# Reviewing a minibinder against a Pseudomonadota SCP2 domain protein

The target is an SCP2 domain-containing protein from Pseudomonadota, and the sequence used here may be just one domain of it.

Target sequence: MSRPAKYVQGSPGWFDMIGALLCEAIAQEGPDPHLEWSFVERYSDGFELAPGLIQGIRLDIRSGEARYRVGVGREEAGDATVDVTSATARELNRLPQAEPGFDRMMAAALAAGSLRIEGDLTPIAAALSKTHDEIVARTV

The site spans a helix running through F102, M106 and L110, a strand carrying I117 and E118, the loop from G119 to T122, and a further helix bearing S129 and H132. The binder is a 75-residue minibinder that meets this surface mainly with its second and third helices.

Starting design: SRLTPEQRRKYREFIRDVRRAVERYKEKHPGEPNLPAIRAIAERLLRERMEAGELTGLSYYVLAAMGQLLEAARR

Co-folded model of the target and the binder:
């Protein structure tokens, strides 16, 4: 058996791993074929991964299919947008969901403004919940 | 979509409590919605429940529900 690959948090390969896991989870759910919806997560302190694109990921659901792009514009937003510091993202991705520290870190980040969420995450919430612990396991 | 019965109960209780708190605020402040104040109410309850360990495994679901609640408050 090959060992699962691990990815440096915030790297292009790491975002590529996240996008693949989320799209697989969404495909398994069978989204409403009429849904058109977009999600952006960007690091508020993100550095450029490519010209004009900072650390982050965009995911679009259209006609029952999810697709993603690694790297986002500094001001890019979706129908739901997550804006998070790289340090907070790293801390959250070290903690499985069932750990009490996960929710406490999220609460602290919301209070500090280092995690901000706009819009309705409903179309991706189950996929995020299903994939989080696997992302933790694959993150270095 | 894979929540346990206990998680579903905690989820429903949280949503109910947020809706009640927002409705009390709107009754005391009739007129145009104050979305920043409504967000602050919802976020404070969210943080309190997260700190208390009442939302374990629910975090992404309750964050999504907050977005829906804030959208409904614009109406």
């Amino acid at each position: 058996m090959s060992r699962p690959a691990k990815y440096v948090q915030g790297s292009p390969g790491w975002f590529d791993m996240i996008g693949a896991l989320l799209c697989e989870a969404i495909a398994q759910e069978g989204p409403d074929p009429h849904l058109e919806w977009s999600f952006v997560e960007r690091y508020s302190d993100g550095f450029e991964l490519a010209p004009g694109l900072i650390q982050g990921i965009r995911l679009d659901i259209r006609s029952g299919e999810a697709r993603y792009r690694v790297g986002v514009g500094r001001e890019e937003a979706g129908d739901a947008t997550v804006d998070v510091t790289s340090a907070t993202a790293r801390e959250l991705n070290r903690l499985p969901q069932a750990e009490p520290g996960f929710d406490r870190m999220m609460a602290a980040a919301l209070a500090a403004g280092s995690l901000r969420i706009e819009g309705d995450l409903t179309p991706i919430a189950a996929a995020l919940s299903k994939t989080h612990d696997e992302i933790v396991a694959r993150t270095v | 979509s894979r929540l346990t019965p206990e998680q579903r109960r905690k989820y429903r209780e949280f949503i109910r409590d947020v809706r009640r708190a927002v409705e009390r605020y709107k009754e005391k402040h009739p007129g145009e919605p104050n979305l920043p104040a409504i967000r602050a109410i919802a976020e404070r309850l969210l943080r309190e429940r997260m700190e208390a360990g009442e939302l374990t495994g629910l975090s992404y679901y309750v964050l999504a529900a907050m977005g829906q609640l804030l959208e409904a408050a614009r109406r």

All the structures and binding effects described here come from computational prediction, not from experiments at the bench. Each mutant is made from, and compared with, the best design so far, called the working design. Mutations always refer to binder residues.

## 1. M50Q

With M50Q, predicted affinity is much lower. The methionine, in helix 2, lies against the target's D103, M106 and A107. Glutamine stays with D103 and hydrogen bonds to its backbone, but leaves the other two, while binder R47 loses target A111. Small gains elsewhere do not compensate. A polar amide is probably a poor substitute for methionine on this largely nonpolar patch.

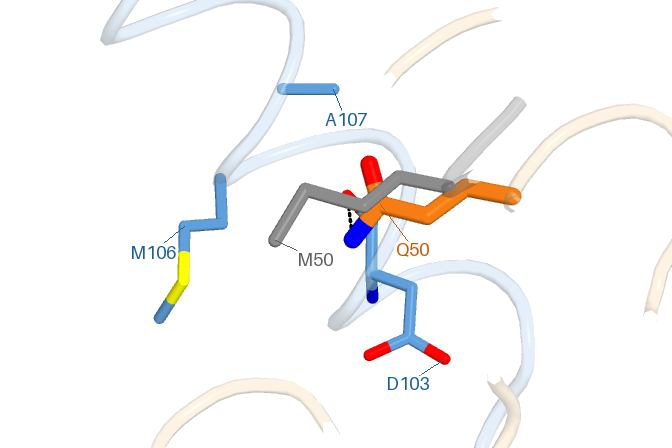
M50Q beside target D103, M106 and A107, with the old side chain in gray, the new one in orange and target residues in blue. The close-ups each come from a single predicted structure, whose polar contacts are dashed; some don't hold up in repeat predictions, and the text doesn't count them.

## 2. Y61L and A64N

The mutant carrying Y61L and A64N is predicted to bind far worse. Both positions lie in helix 3, where Y61 covers the target's A126 and S129 and A64 sits against its L121 and T122. The model cannot place the mutant reliably, so there are no new contacts to read. Losing the ring or crowding the alanine's space could each be responsible.

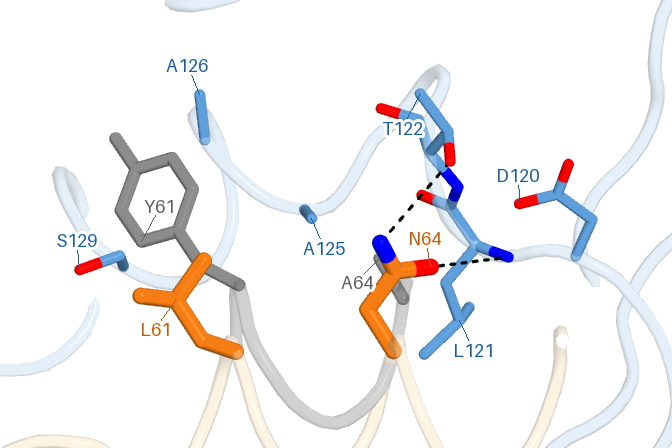
Y61L and A64N with target D120, L121, T122, A125, A126 and S129.

## 3. R47L and Y61N

Together, R47L and Y61N score far below the working design. In helix 2, leucine keeps the arginine's contacts with target A107 and A111 and adds L110. Asparagine at 61, however, has no lasting hold on the target, leaving A126 and S129 without the tyrosine. That loss is the more visible explanation, though the pairing prevents a verdict on either mutation.

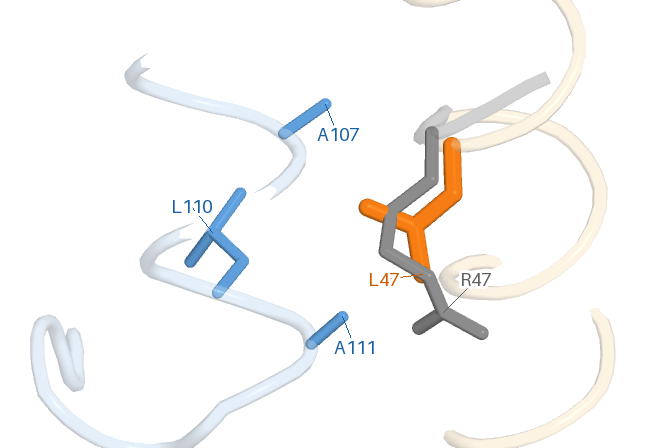
R47L next to target A107, L110 and A111.

## 4. T56N and Y60S

Combining T56N with Y60S gives what is expected to be a much weaker binder. T56, in the loop before helix 3, rests on target A98. Y60 lies among target F102, L128, S129 and H132, and hydrogen bonds to the histidine. No dependable bound structure emerges for the mutant. Serine would leave much of that hollow empty, but T56N may contribute too.

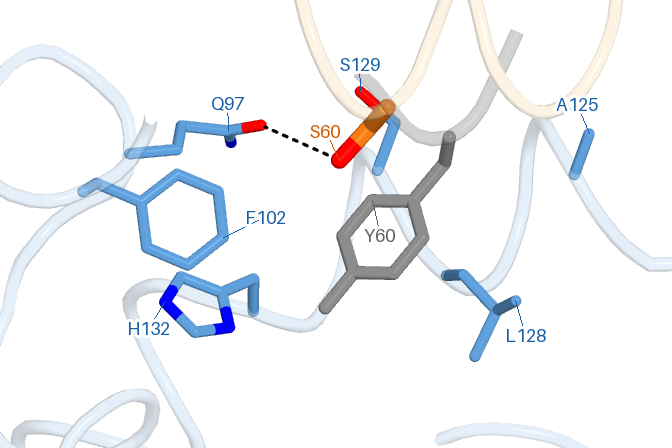
Y60S among target Q97, F102, A125, L128, S129 and H132.

## 5. A64Q

A64Q underperforms badly in silico. The alanine's methyl group fits against target L121 and T122, whereas with glutamine the binder's placement becomes uncertain. Since this is the only change, position 64 is itself sensitive. The likely reason is that helix 3 passes too close to the target loop to admit a longer side chain.

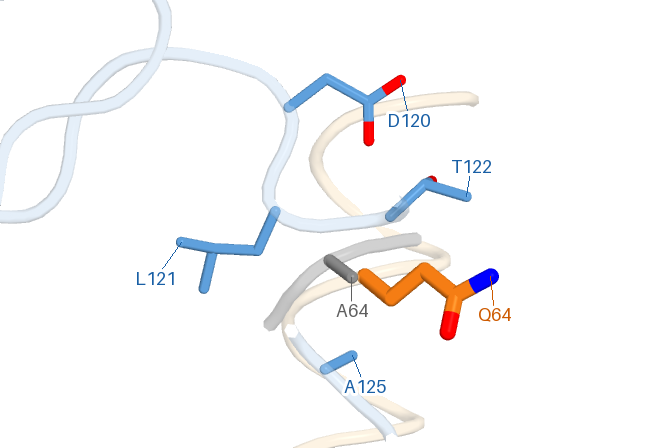
A64Q facing target D120, L121, T122 and A125.

## 6. R47M and A64V

Predicted affinity drops sharply with R47M and A64V. The original residues contact target A107 and A111 from helix 2, and L121 and T122 from helix 3, but the mutant yields no trustworthy complex. Valine is nonpolar, so if position 64 is the cause, size or branching matters as well as polarity. The effect of R47M cannot be separated out.

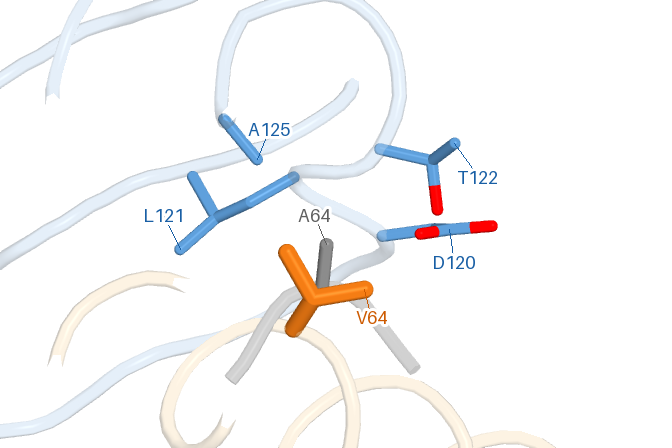
A64V near target D120, L121, T122 and A125.

## 7. R39Y

R39Y is predicted to bind much worse. From helix 2, the arginine hydrogen bonds to the backbone of target I117 and forms a salt bridge with E118. Tyrosine does neither and only grazes target L110. Arginine's reach, positive charge and hydrogen bond donors appear well matched to this acidic stretch of strand.

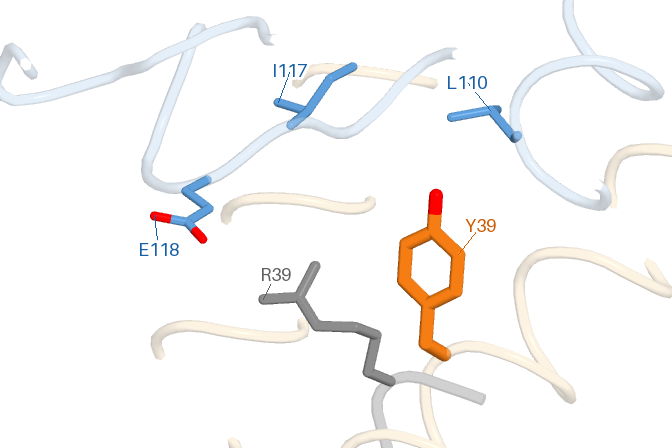
R39Y with target L110, I117 and E118.

## 8. M50W

M50W scores about level with the working design, which keeps its methionine. Tryptophan preserves the contacts with target D103, M106 and A107 and extends to L110, while binder L63 loses target M106. The gain and loss may cancel. Set beside M50Q, this suggests that position 50 can take extra bulk if it stays hydrophobic.

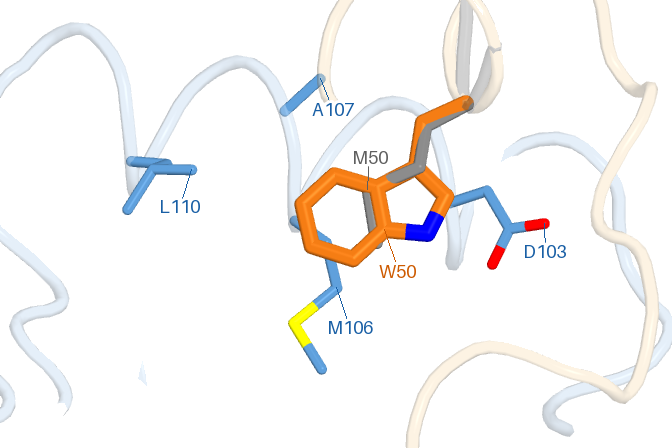
M50W against target D103, M106, A107 and L110.

## 9. R47D

R47D is expected to be a far weaker binder. Arginine lies along target A107 and A111, while the short aspartate merely brushes A107. Binder M50 also loses target M106, although S59 picks up F102. The arginine has no salt bridge with the target to lose, so the cost plausibly comes from removing its long side chain and putting a carboxylate beside nonpolar residues.

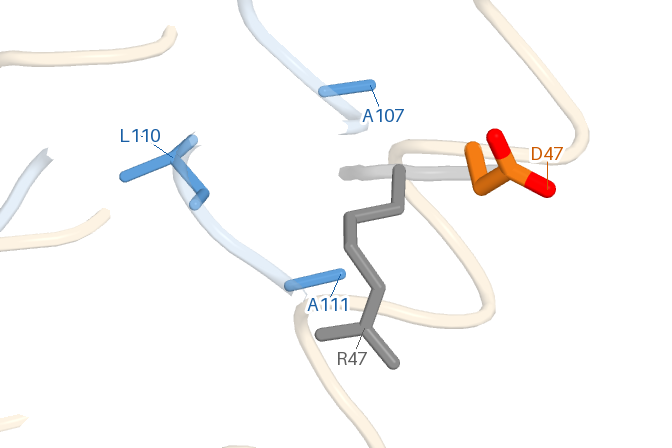
R47D alongside target A107, L110 and A111.

## 10. Y60L

Y60L outperforms the working design in silico and takes its place. Leucine retains target F102 and H132 and adds Q97, giving up L128, S129 and the hydrogen bond to H132. Elsewhere, binder L46 reaches target L110, E51 reaches A107, and Y61 reaches A125, while binder A64 and Q68 lose their links to target T122. A more compact hydrophobic residue may let the helices settle more favorably, and the tyrosine's hydrogen bond seems dispensable.

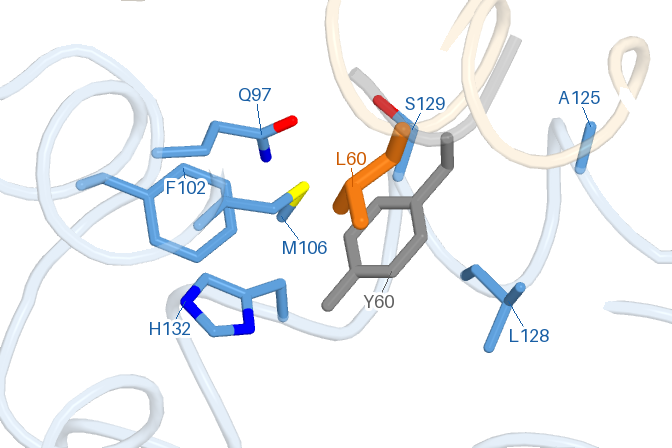
Y60L surrounded by target Q97, F102, M106, A125, L128, S129 and H132.

## 11. T56R

T56R leaves predicted affinity essentially unchanged and is not kept. Arginine holds the loop's contact with target A98 and adds P100, and binder A64 and Q68 reconnect with target T122. Against this, the salt bridge from binder R39 to target E118 disappears, as do the packing of binder L46 with L110 and of Q68 with D120. The result looks like an even exchange.

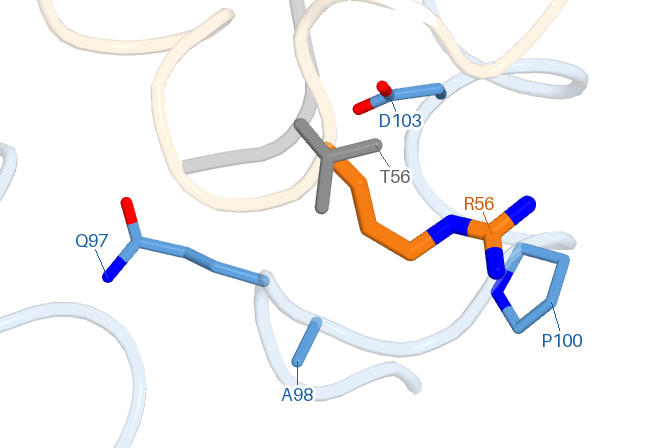
T56R near target Q97, A98, P100 and D103.

## 12. L60W

The L60W mutant is predicted to bind worse, so leucine stays. Tryptophan keeps target F102 and trades Q97 and H132 for M106, L128 and S129. Binder A64 and Q68 regain target T122, but L46 and L63 lose target L110, and Y61 loses A125. This partly restores the arrangement seen with tyrosine, suggesting that a large ring here holds the binder in a less favorable position.

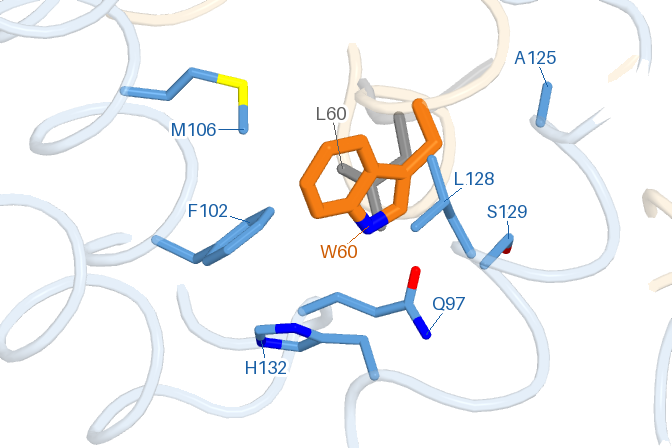
L60W amid target Q97, F102, M106, A125, L128, S129 and H132.

## 13. I41V and Q68R

Predicted affinity is higher with I41V and Q68R, and both pass into the working design. Position 41, in helix 2, has no consistent target contact before or after. In helix 3, Q68 touches and hydrogen bonds to target D120. Arginine forms a salt bridge there and also lies against T122, hydrogen bonding to it. Charge pairing is an attractive explanation, but I41V could act through the binder's own fold, and neither mutation is tested alone.

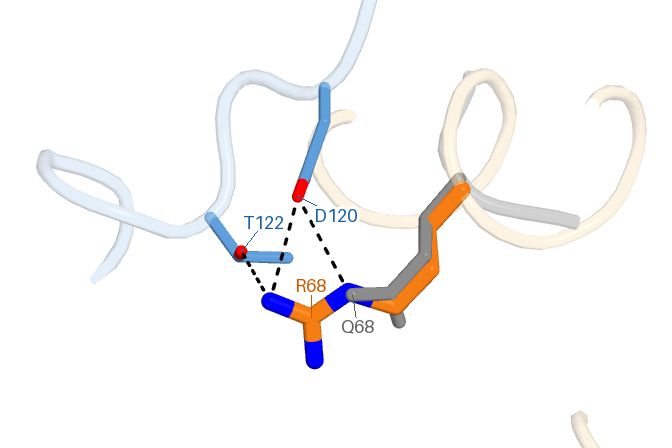
Q68R with target D120 and T122.

## 14. M50Q

In the updated background, M50Q scores far below the working design. Methionine's spread across target D103, M106 and A107 shrinks to a glutamine contact with D103 alone. Binder S59 picks up target M106 without rescuing the result. The same outcome in two backgrounds strengthens the inference that this position needs a hydrophobic side chain.

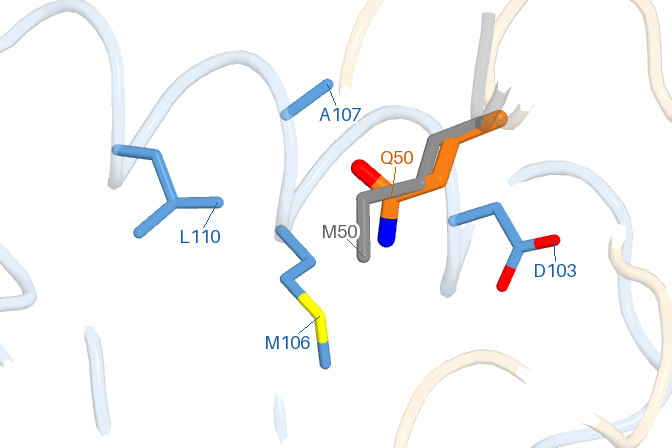
M50Q close to target D103, M106, A107 and L110.

## 15. R47Q and S59I

The pair R47Q and S59I underperforms by a wide margin in silico. In the working design, R47 spans target A107, L110 and A111, and S59, in helix 3, hydrogen bonds to target D103. The mutant's docking is too uncertain to interpret. Glutamine has less reach than arginine and isoleucine lacks serine's hydroxyl, so either could matter.

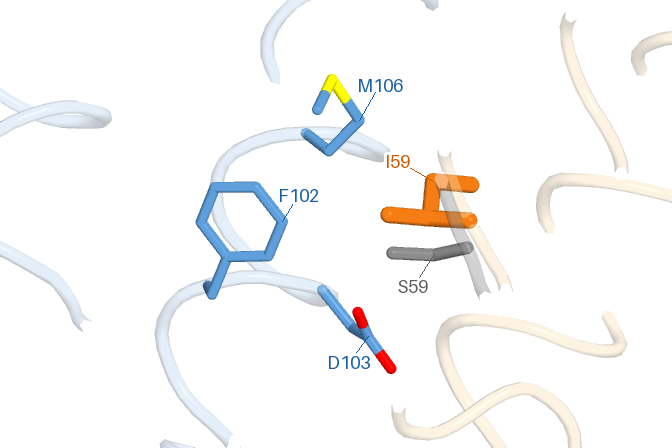
S59I beside target F102, D103 and M106.

## 16. E43I

E43I is expected to be a weaker binder. The glutamate, in helix 2, has no persistent contact with the target, and isoleucine only skims target L110. These contacts do not explain the decline. Isoleucine's lower helix propensity or the lost charge might affect the binder itself, but that is conjecture.

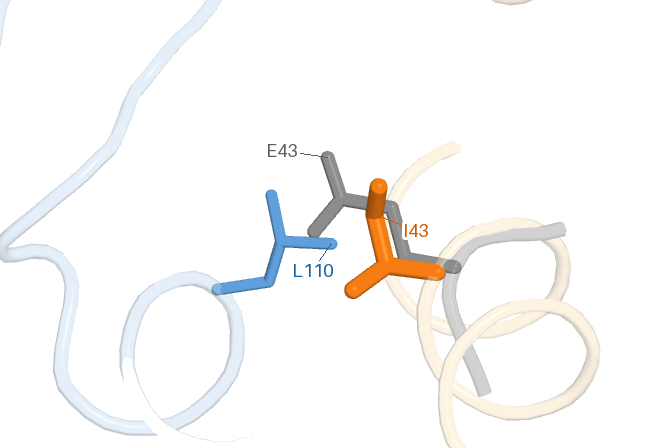
E43I near target L110.

## 17. E23R and S59I

With E23R and S59I, the binder is predicted to bind far worse. Position 23, in helix 1, has no stable target contact in either form. Isoleucine at 59 replaces the hydrogen bond to target D103 with a contact to F102. Binder L60 and A64 gain neighbors, but L46 and R47 lose target L110, and M50 loses D103. S59I is the likelier cause, although an indirect effect of the charge reversal remains possible.

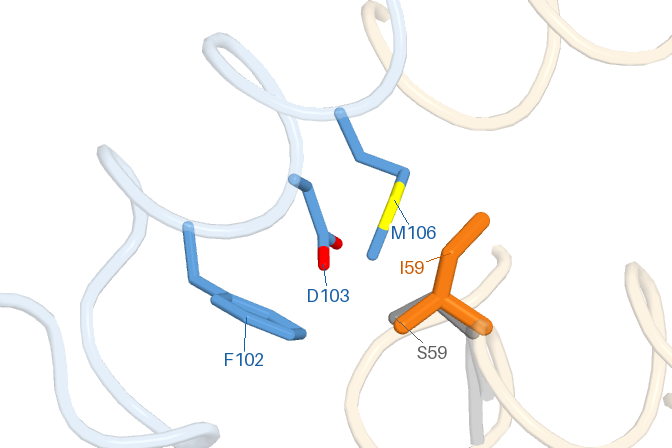
S59I facing target F102, D103 and M106.

## 18. E43I and S59I

E43I combined with S59I gives much lower predicted affinity. I43 now meets target L110 and A111, and I59 meets F102, D103 and M106. Yet the serine's hydrogen bond is gone, binder R39 loses its bond to the target I117 backbone, and L46 and R47 leave target L110. The decline exceeds that of E43I alone, which points to an added cost from S59I. The new nonpolar contacts apparently cannot repay the ones displaced.

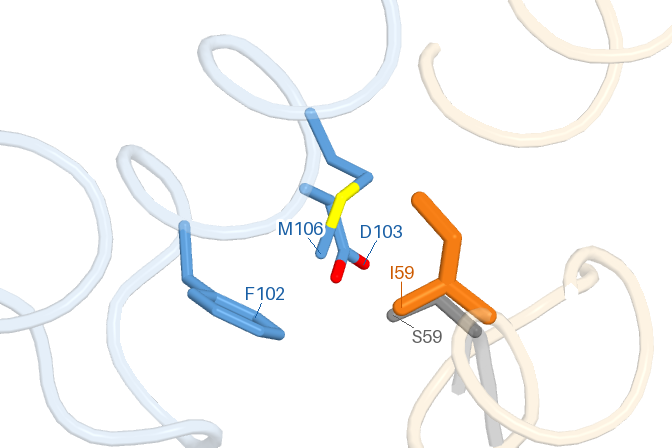
S59I with target F102, D103 and M106.

## The final design

The best design overall is the one from mutant 13. It carries I41V, Y60L and Q68R, is predicted to bind better than the starting design, and has a confidently modelled interface.

Final sequence: SRLTPEQRRKYREFIRDVRRAVERYKEKHPGEPNLPAIRAVAERLLRERMEAGELTGLSLYVLAAMGRLLEAARR

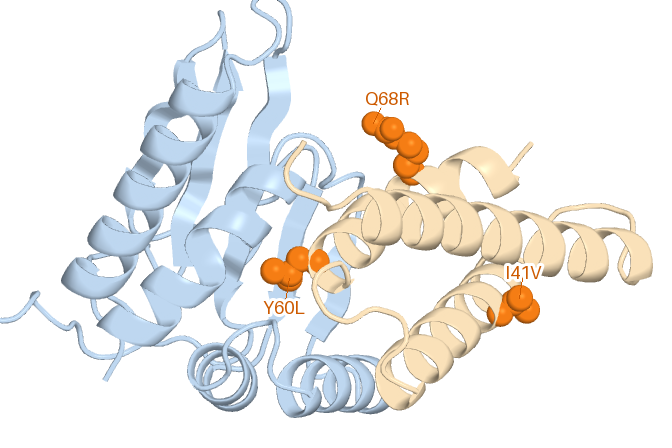
The whole final complex, with the target in pale blue, the binder in pale orange and the side chains that differ from the start as orange spheres.

## What this target wants from a binder

The predictions favor a hydrophobic center with polar anchors around it. On binder helix 2, position 50 needs a nonpolar side chain over target M106 and A107, with methionine and tryptophan about equal. Arginine at 47 covers target A107, L110 and A111, and binder L46 and L63 add to the packing around L110.

On helix 3, leucine at 60 is favored over tyrosine or tryptophan beside target F102 and H132. Position 64 is best left as alanine against target L121, since every larger residue tried belongs to a poorly scoring mutant. Tyrosine at 61 is worth keeping over target A125, A126 and S129, though it is only ever replaced alongside another mutation.

The favored polar anchors are binder R39 at target I117 and E118, S59 at D103, and R68 at D120 and T122, with R68 sharing its credit with V41. Loop position 56 accepts threonine or arginine. The predictions argue against glutamine at 50, aspartate at 47, tyrosine at 39, added bulk at 64, and isoleucine at 43 or 59.